# Changing a nanobody residue by residue against Very short patch repair endonuclease

The target is Very short patch repair endonuclease, and the binder is a nanobody whose residues are numbered sequentially along the chain.

Target sequence: MIDTLSPEQRSERMARIRGRDTKPELSIRKALHARGFRYRLHDKRLPGKPDLVFPSRRKIVFVHGCFWHMHGDACALARMPKSNLDFWRAKLEGNRTRDAMKLEQLGAMGWKVLVVWECELRDMESVLTRLMTFLNEDAGEMK

Starting nanobody sequence: QVQLVESGGGLVQPGRSLRLSCAASGYTFSILSLAWYRQAPGKQRELVASILASGSTGYADSVKGRFTISRDNGKNTVYLQMNSLKPEDTAVYYCNVYGTPYWGQGTQVTVSS

Predicted complex (target, then binder):
């Protein structure tokens, strides 16, 4: 068998191309569902088609792939390709601009938004604790 | 709605230090990942340093070894300690909820002899 991609690896490649249902996103969804949280997925009526929407809580969670959303120069998962740098920089900067616009729109609509980055999932327990704190937090005072 | 307020900027001579602060409100601070960006006149905004909710940090190559990002969850504040300042560090410094469009108003840092 010469194909270097398993069915799971092939599915993940397609999800990265689509910008949704990526492996990091699915991992979080499974863990939250196992803990009794229920949510809407990729709600088309909202700016940015947020990954997870909790309507009764008025909260949104985005799970950002570090490369596609340009997490930063210090993030290994966000390193720029070695070739065609001008093309990739322009493409990814366009994504970042659209991300910023959609998040501003959501904030103006009264949604609370939390972003979880792909590289943070190395410590899933920490991420889940943050998500549960966010989802159970009343709007308002910070500590 | 998260609110971010930066302070600590100013005019300093090359080789000196400044510490920037960013006070955050509107969310539980400990769940936020935070970053400092800077923008010089006529240049694009660039990431300087980040600190994740986990405590993990990252730095732009141009500031490694000179700048340190830290956070105090008890004071809802993220800091940027800037040592060995150079004229090239002159910019407006912005606090940001990392990866989001939630920004402070910025604080000016000018490094000039």
């Amino acid at each position: 068998m010469i194909d270097t991609l398993s069915p799971e690896q092939r599915s993940e490649r397609m999800a990265r191309i689509r910008g949704r249902d990526t492996k990091p996103e699915l991992s979080i969804r499974k863990a939250l569902h196992a803990r009794g949280f229920r949510y809407r997925l990729h709600d088309k009526r909202l700016p940015g088609k947020p990954d997870l929407v909790f309507p009764s809580r008025r909260k949104i969670v985005f799970v950002h792939g570090c490369f596609w959303h340009m997490h930063g120069d210090a993030c290994a998962l966000a390193r720029m390709p070695k070739s065609n740098l001008d093309f990739w920089r322009a493409k990814l900067e366009g994504n970042r601009t659209r991300d910023a616009m959609k998040l501003e729109q959501l904030g103006a609509m009264g949604w609370k938004v939390l972003v979880v980055w792909e590289c943070e999932l190395r410590d899933m327990e920490s991420v889940l604790t943050r998500l549960m704190t966010f989802l159970n937090e009343d709007a308002g005072e910070m500590k | 709605q998260v609110q971010l307020v930066e302070s600590g900027g100013g005019l300093v001579q090359p080789g000196r230090s400044l510490r920037l602060s960013c006070a955050a409100s509107g969310y539980t601070f400990s769940i936020l990942s935070l970053a400092w960006y800077r923008q010089a006149p006529g240049k694009q905004r660039e990431l300087v340093a980040s600190i994740l909710a986990s405590g993990s940090t990252g730095y732009a190559d141009s500031v490694k070894g000179r700048f340190t990002i830290s956070r105090d969850n008890g004071k809802n504040t993220v800091y940027l300690q800037m040592n060995s300042l150079k004229p090239e560090d002159t910019a407006v410094y912005y606090c940001n909820v990392y990866g989001t469009p939630y920004w402070g108003q910025g604080t000016q840092v000018t490094v000039s002899s």

Both the structures and the verdicts on binding here are computed, not measured: each verdict rests on how a structure prediction model scored the interface.

## Round 1: Thr100 to Ile

Can a purely nonpolar side chain replace Thr100 in CDR3? In the starting design, the first template, Thr100 rests against the target's Leu103 and Val115, both nonpolar. The change is Thr100 to Ile, which gives up the hydroxyl group for more hydrocarbon.

Result: the change is predicted to weaken binding, so the template stays as it is. The model does not place Ile100 reliably, and no new contacts can be read. Ile would seem at home beside Leu and Val, so the known contacts do not explain the loss.

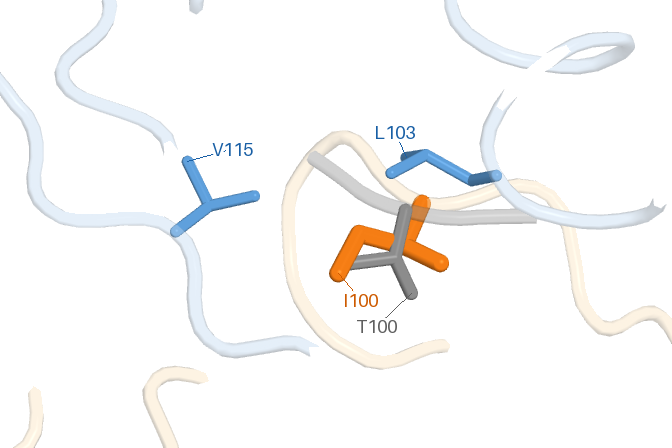
Thr100 to Ile beside target residues Leu103 and Val115, with the old side chain in gray, the new one in orange and the target's residues in blue. Only one of the repeated predictions is pictured each time, with dashes for its possible hydrogen bonds; the text goes by what most predictions agree on, which may be fewer bonds.

## Round 2: Tyr27 to Met

What happens when an aromatic residue in CDR1 becomes a flexible, nonpolar one? Tyr27 lies against the target's Lys112, Val113 and Phe134, and its side chain hydrogen-bonds to the backbone of Val113. The change is Tyr27 to Met.

Result: the modelled interface improves, and this design becomes the template. Met27 keeps only the contact with Phe134, and the whole pose shifts. Elsewhere, the binder's Tyr98 now meets the target's Trp117, while Pro101 loses its contact with Ala100. Met suits a nonpolar neighbor like Phe134, but the gain may owe as much to the shifted pose as to Met27 itself.

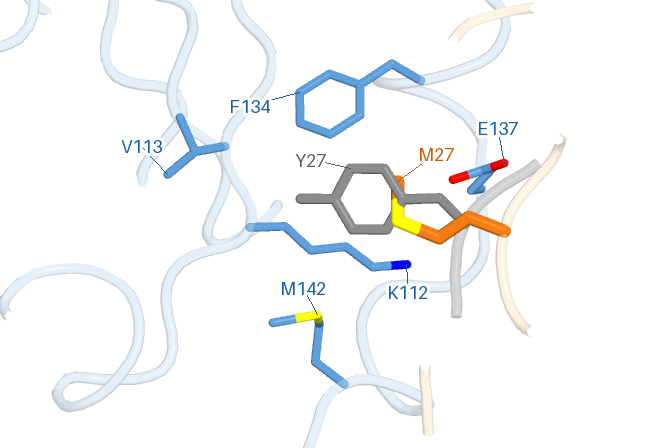
Tyr27 to Met, shown with target residues Lys112, Val113, Phe134, Glu137 and Met142.

## Round 3: Ile31 to Phe with Gly99 to Val

Is there room for more bulk in two loops at once? Ile31, in CDR1, packs against the target's Arg130, Thr133 and Phe134, and its backbone hydrogen-bonds to Arg130. Gly99, in CDR3, only grazes Leu103, Val113 and Val115. The changes are Ile31 to Phe and Gly99 to Val.

Result: the pair is predicted to bind much more weakly, and the template is kept. Neither new side chain gets a trustworthy position. Both are larger than what they replace, so crowding is a possible cause, but the round cannot say which change does the harm.

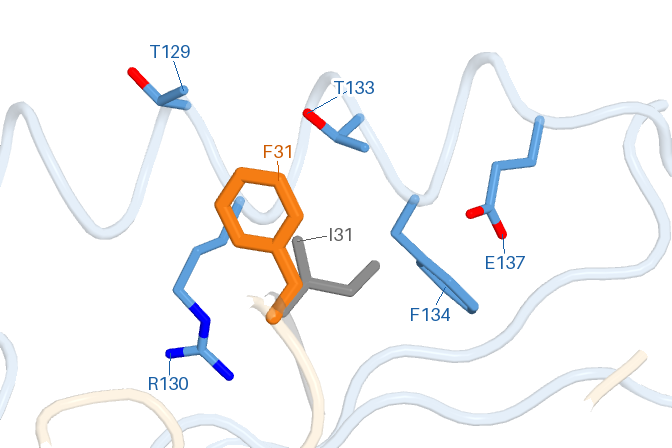
Ile31 to Phe, laid onto the earlier design's pose, with target residues Thr129, Arg130, Thr133, Phe134 and Glu137.

## Round 4: Tyr102 to Pro

Does the end of CDR3 need its aromatic ring? Tyr102 makes only slight contact with the target's Lys112. The change is Tyr102 to Pro, a smaller and more rigid residue.

Result: the modelled interface deteriorates sharply, and the template does not change. Pro102 has no dependable placement. So slight a contact cannot account for so large a drop. Proline's rigidity may disturb the loop itself.

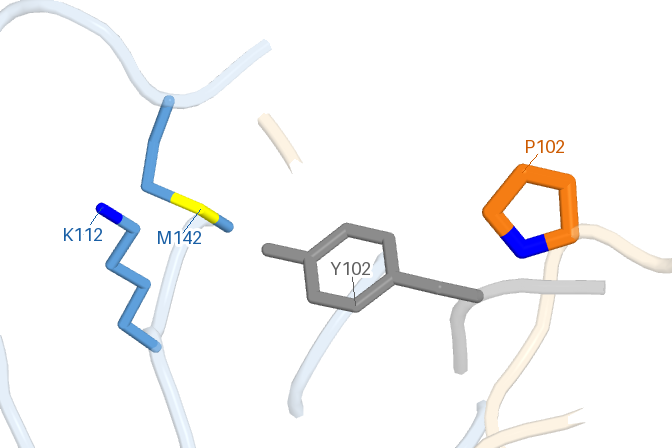
Tyr102 to Pro, laid onto the earlier design's pose, with target residues Lys112 and Met142.

## Round 5: Tyr102 to Trp

What if the same position gets a larger aromatic residue instead? The template still has Tyr102, lightly touching Lys112. The change is Tyr102 to Trp.

Result: this design is predicted to bind more tightly and becomes the template. Trp102 packs against the target's Val113. Three other binder residues gain contacts: the side chain of Gln1 hydrogen-bonds to the backbone of Val113, that of Tyr98 to the backbone of Met70, and Thr100 settles against Leu103. Trp's broad nonpolar surface probably suits Val113 better than Tyr did.

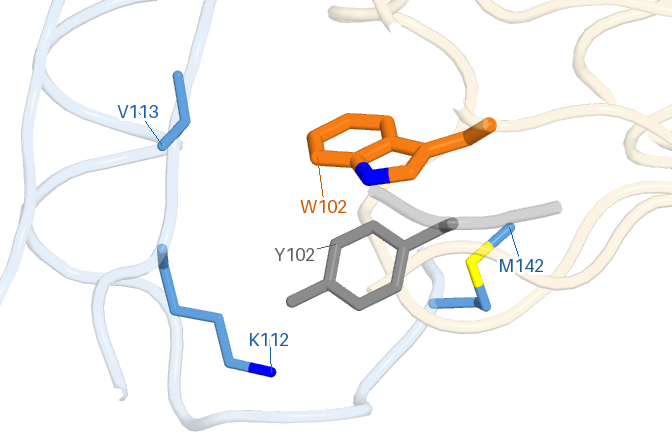
Tyr102 to Trp, shown with target residues Lys112, Val113 and Met142.

## Round 6: Tyr98 to Gln

Can a polar chain without a ring do the work of Tyr98 in CDR3? Tyr98 packs on the target's His71 and Trp117, and its side chain hydrogen-bonds to the backbone of Met70 and His71. The change is Tyr98 to Gln.

Result: the change is expected to reduce affinity by a wide margin, and the template stands. The model is unsure where Gln98 goes. Gln can still hydrogen-bond but has no aromatic ring to set against His71 and Trp117, which may be the cost here.

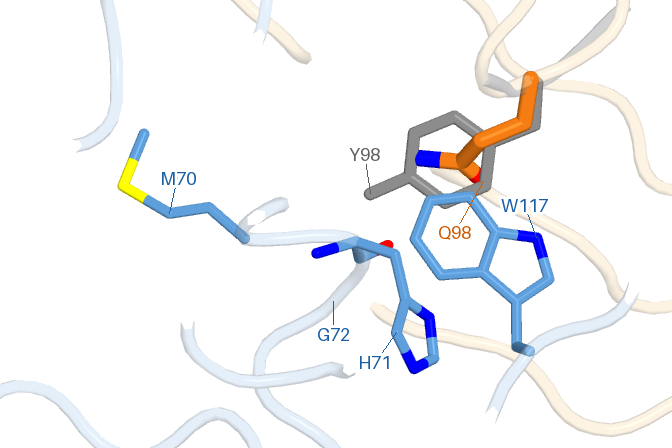
Tyr98 to Gln, laid onto the earlier design's pose, with target residues Met70, His71, Gly72 and Trp117.

## Round 7: Ser50 to Glu with Tyr59 to Arg

How does CDR2 respond to two charged residues? The side chain of Ser50 hydrogen-bonds to the backbone of the target's His71, and Tyr59 brushes against Asp73. The changes are Ser50 to Glu and Tyr59 to Arg.

Result: together they are predicted to impair binding badly, and the template is retained. Neither Glu50 nor Arg59 can be located with confidence. Arg59 brings a positive charge near the negative Asp73, which might have helped, while Glu50 replaces a small side chain with a longer, charged one. The pair alone cannot separate the two effects.

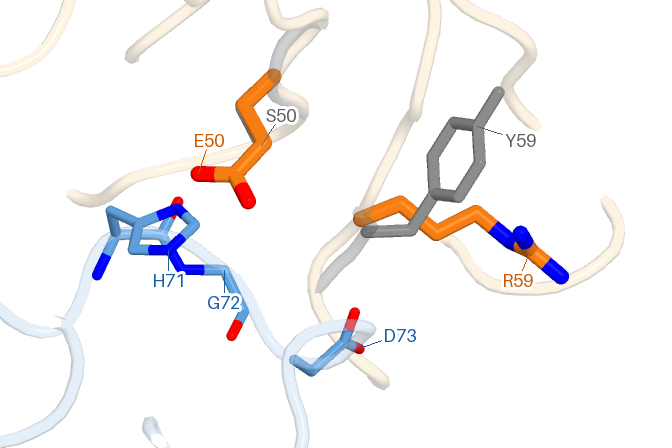
Ser50 to Glu and Tyr59 to Arg, laid onto the earlier design's pose, with target residues His71, Gly72 and Asp73.

## Round 8: Ser50 to Glu

What does the change at position 50 do alone? Ser50 is still hydrogen-bonded to the backbone of the target's His71. The change is Ser50 to Glu, with Tyr59 left in place.

Result: the modelled interface is again much worse, and the template holds. Glu50 only skims His71 and Ala74, and the hydrogen bond is gone. Ser33 gains a hydrogen bond to the target's Glu120, and the binder's Asp61 no longer sits close to the like-charged Asp73, but Ile31 loses Leu114 and Leu52 loses His71. The longer, charged side chain probably fits poorly where a small one sat.

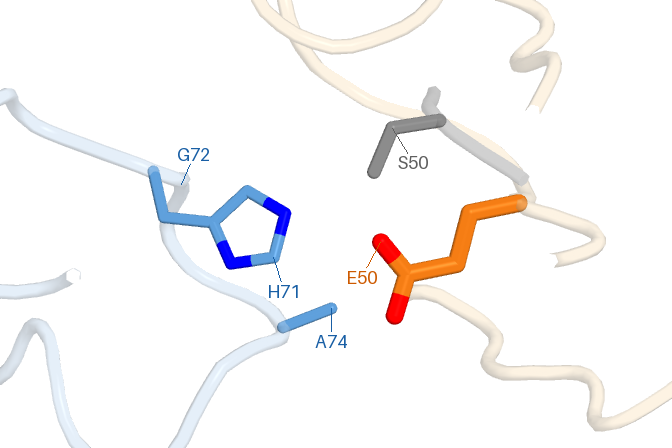
Ser50 to Glu, shown with target residues His71, Gly72 and Ala74.

## Round 9: Ser33 to Asn with Tyr98 to Gln

Does Gln98 behave differently beside a new residue in CDR1? Ser33 lightly touches the target's Trp117, Glu120 and Arg130. Tyr98 packs on His71 and Trp117 and hydrogen-bonds to the backbone of Met70 and His71. The changes are Ser33 to Asn and Tyr98 to Gln.

Result: the pair is predicted to improve binding, and this design becomes the template. Asn33 hydrogen-bonds to Glu120, and Gln98 hydrogen-bonds to both the backbone and the side chain of His71. The binder's Leu47 reaches Gly72, while Ile31 loses Leu114 and Leu52 loses His71 and Glu120. Because Gln98 alone fared badly in round 6, Asn33 may be what makes it workable, though Asn33 is not tested by itself.

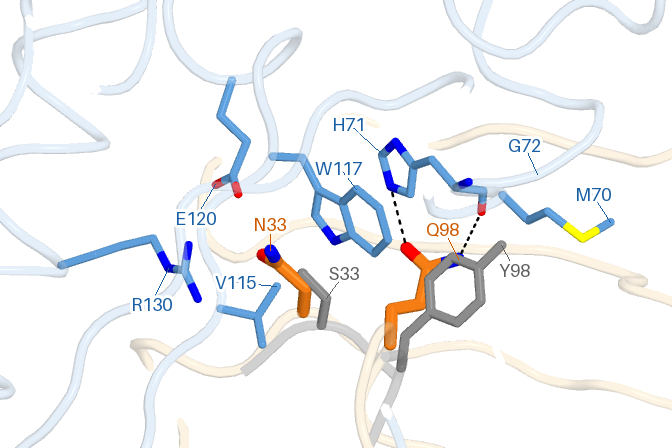
Tyr98 to Gln and Ser33 to Asn, shown with target residues Met70, His71, Gly72, Val115, Trp117, Glu120 and Arg130.

## Round 10: Tyr59 to Arg

Does a positive charge matter at position 59 when Ser50 is left alone? In this template, Tyr59 in CDR2 has only a slight contact with the target's Ala74. The change is Tyr59 to Arg.

Result: predicted binding is essentially unchanged, and the template stays. Arg59 touches Ala74 as lightly as Tyr59 did. With so little contact before or after, the side chain here probably has little influence.

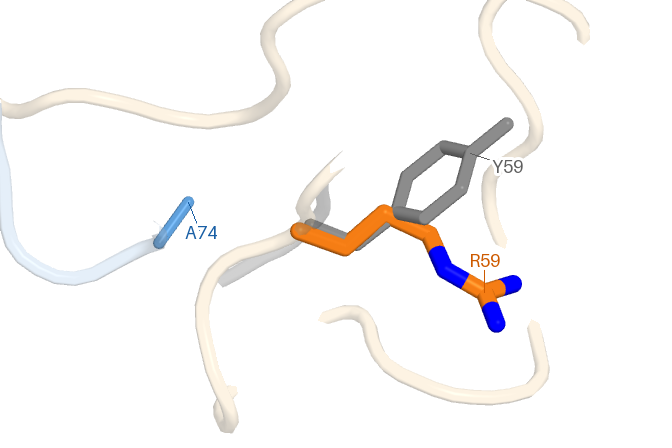
Tyr59 to Arg, shown with target residue Ala74.

## Round 11: Ile31 to Gly with Asn33 to Pro

How much does CDR1 rely on its side chains at 31 and 33? Ile31 packs on the target's Arg130, Thr133 and Phe134, with a backbone hydrogen bond to Arg130. Asn33 hydrogen-bonds to Glu120. The changes are Ile31 to Gly and Asn33 to Pro.

Result: the double change is expected to cut affinity heavily, and the template is not replaced. The model commits to no position for either residue. Gly has no side chain to cover the target, and Pro lacks Asn's polar group, so both may contribute, in shares the round cannot reveal.

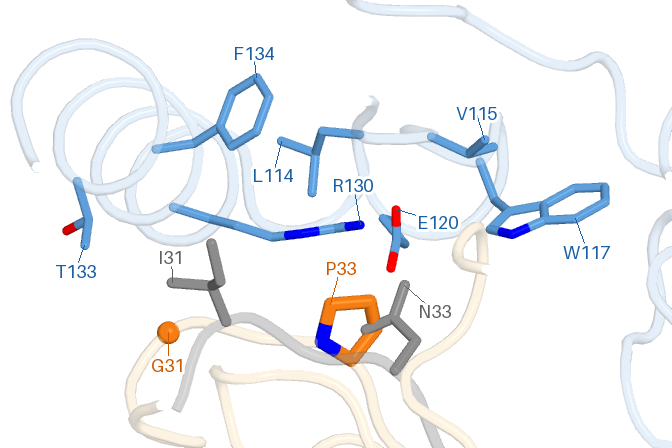
Ile31 to Gly and Asn33 to Pro, shown with target residues Leu114, Val115, Trp117, Glu120, Arg130, Thr133 and Phe134.

## Round 12: Ile31 to Lys

Could a long, charged chain stand in for Ile31? The residue still packs on the target's Arg130, Thr133 and Phe134, and its backbone still bonds to Arg130. The change is Ile31 to Lys.

Result: this variant is predicted to bind much more weakly, leaving the template in place. Lys31 has no clear resting place in the model. Its positive charge is likely unwelcome next to Arg130, which is also positive.

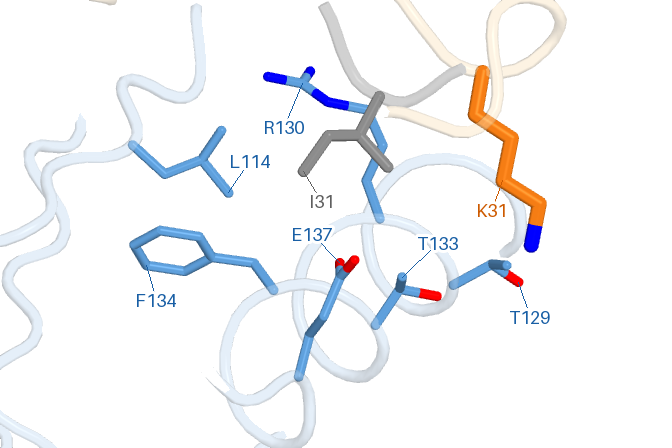
Ile31 to Lys, shown with target residues Leu114, Thr129, Arg130, Thr133, Phe134 and Glu137.

## Round 13: Pro101 to Asn

Is a hydrogen bond worth more than a compact nonpolar contact in CDR3? Pro101 packs on the target's Ala100, Leu103 and Glu104. The change is Pro101 to Asn.

Result: the modelled interface deteriorates greatly, and the template remains. Asn101 does hydrogen-bond to Glu104 and packs on it, and Leu52 regains contact with Glu120, but position 101 no longer touches Ala100 or Leu103. Losing those nonpolar contacts probably outweighs the new polar one.

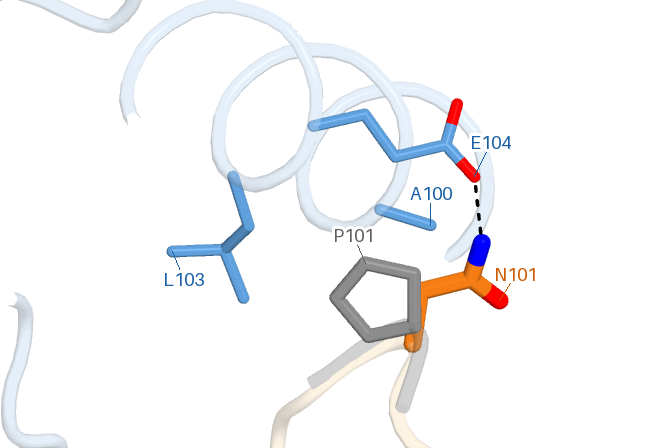
Pro101 to Asn, shown with target residues Ala100, Leu103 and Glu104.

## Round 14: Ser50 to Ala

Does the hydroxyl group of Ser50 matter? In this template, Ser50 makes just a faint contact with the target's Ala74. The change is Ser50 to Ala, close in size but nonpolar.

Result: the change is predicted to impair binding, and the template is kept. Ala50 has no lasting contact with the target. The side chain loses its polar group, but the faint contact it had does not really explain the drop.

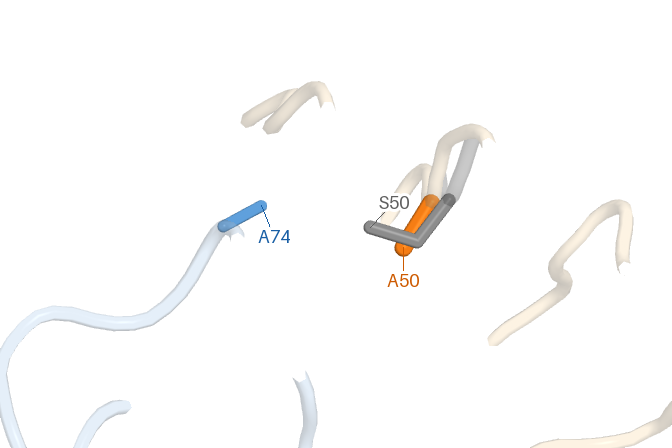
Ser50 to Ala, shown with target residue Ala74.

## Round 15: Ser50 to Ile with Trp102 to Ile

Can branched nonpolar side chains serve at both positions? Ser50 lightly touches the target's Ala74, and Trp102 now lightly touches Val113. The changes are Ser50 to Ile and Trp102 to Ile.

Result: the pair is predicted to bind far less tightly, and the template carries on. Neither Ile settles into a reliable position. Ile50 is bulkier than Ser and nonpolar, and Ile102 lacks Trp's aromatic surface. Either could be at fault.

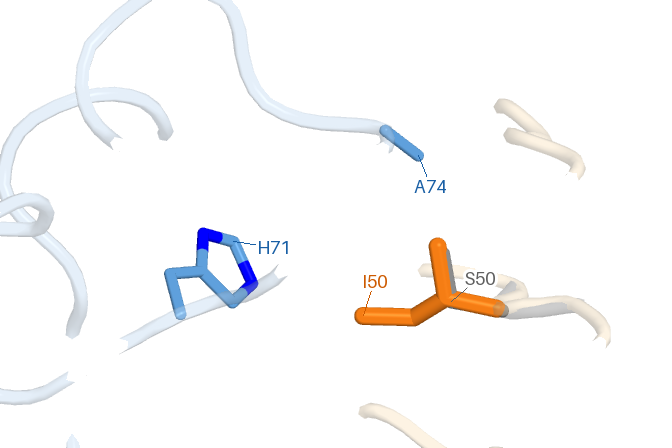
Ser50 to Ile, laid onto the earlier design's pose, with target residues His71 and Ala74.

## Round 16: Asn33 to Trp

Would a large aromatic residue work in the middle of CDR1? Asn33 hydrogen-bonds to the target's Glu120. The change is Asn33 to Trp.

Result: affinity is expected to fall steeply, so the template is untouched. The model cannot say with confidence where Trp33 lies. Trp is much larger and mostly nonpolar, a poor match for the charged Glu120 that Asn33 engaged.

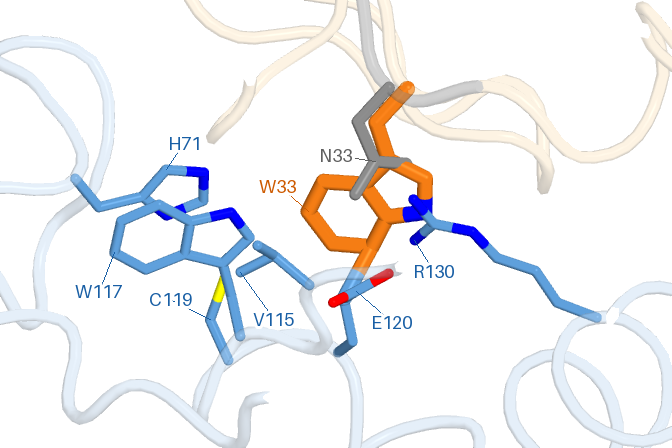
Asn33 to Trp, shown with target residues His71, Val115, Trp117, Cys119, Glu120 and Arg130.

## Round 17: Ser54 to Asp

Does a negative charge help at the tip of CDR2? Ser54 has a marginal contact with the target's Ser126. The change is Ser54 to Asp.

Result: the modelled interface becomes much worse, and the template is unchanged. Asp54 is not placed with any certainty. The added charge may be unfavorable, but the marginal contact with Ser126 does not explain a drop this large.

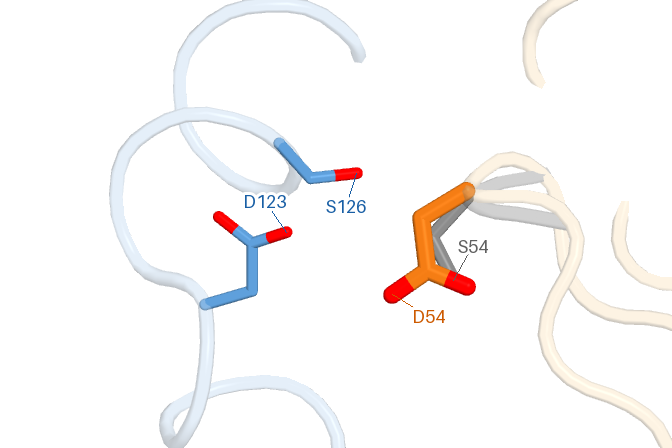
Ser54 to Asp, laid onto the earlier design's pose, with target residues Asp123 and Ser126.

## The final design

The best design overall is the one from round 9. It carries Tyr27 to Met, Ser33 to Asn, Tyr98 to Gln and Tyr102 to Trp, and is predicted to bind far more tightly than the start. The model is only moderately confident in its interface.

Final nanobody sequence: QVQLVESGGGLVQPGRSLRLSCAASGMTFSILNLAWYRQAPGKQRELVASILASGSTGYADSVKGRFTISRDNGKNTVYLQMNSLKPEDTAVYYCNVQGTPWWGQGTQVTVSS

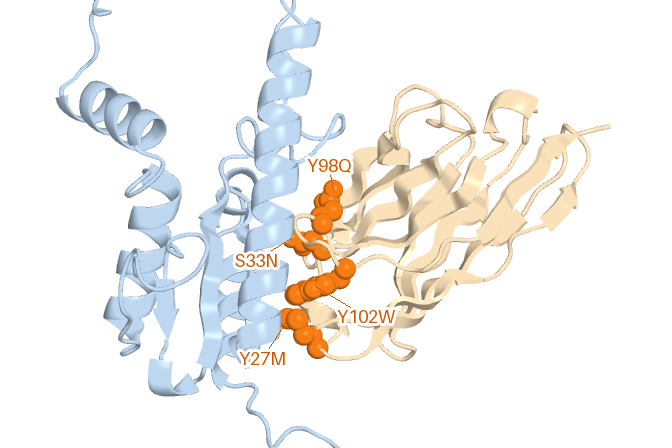
The whole final complex, with the target in pale blue, the binder in pale orange and the side chains that differ from the start as orange spheres.

## What this target wants from a binder

In CDR1, the predictions favor nonpolar side chains facing the target's Phe134. Met27 does better than Tyr, and Ile31 is best left alone: Lys fails there by itself, and Phe and Gly fail in company with other changes. Position 33 favors a modest polar residue that can hydrogen-bond to Glu120. Asn fits, Trp does not, and Pro failed only as part of a pair.

In CDR3, Pro101 appears valuable for its nonpolar contacts with Ala100 and Leu103, and Thr100 is preferred over Ile. Position 102 favors an aromatic residue, Trp above Tyr, while Pro is poor. Gln98 can hydrogen-bond to His71, but it is predicted to help only alongside Asn33.

In CDR2, keep Ser50 small and polar, since Glu and Ala both cost predicted affinity. Keep Ser54 rather than adding a negative charge. Position 59 seems tolerant, with Arg about equal to Tyr.

Above all, the predictions warn against placing a positive charge beside Arg130, putting bulk at position 33, or trading Pro101's nonpolar contacts for a single hydrogen bond.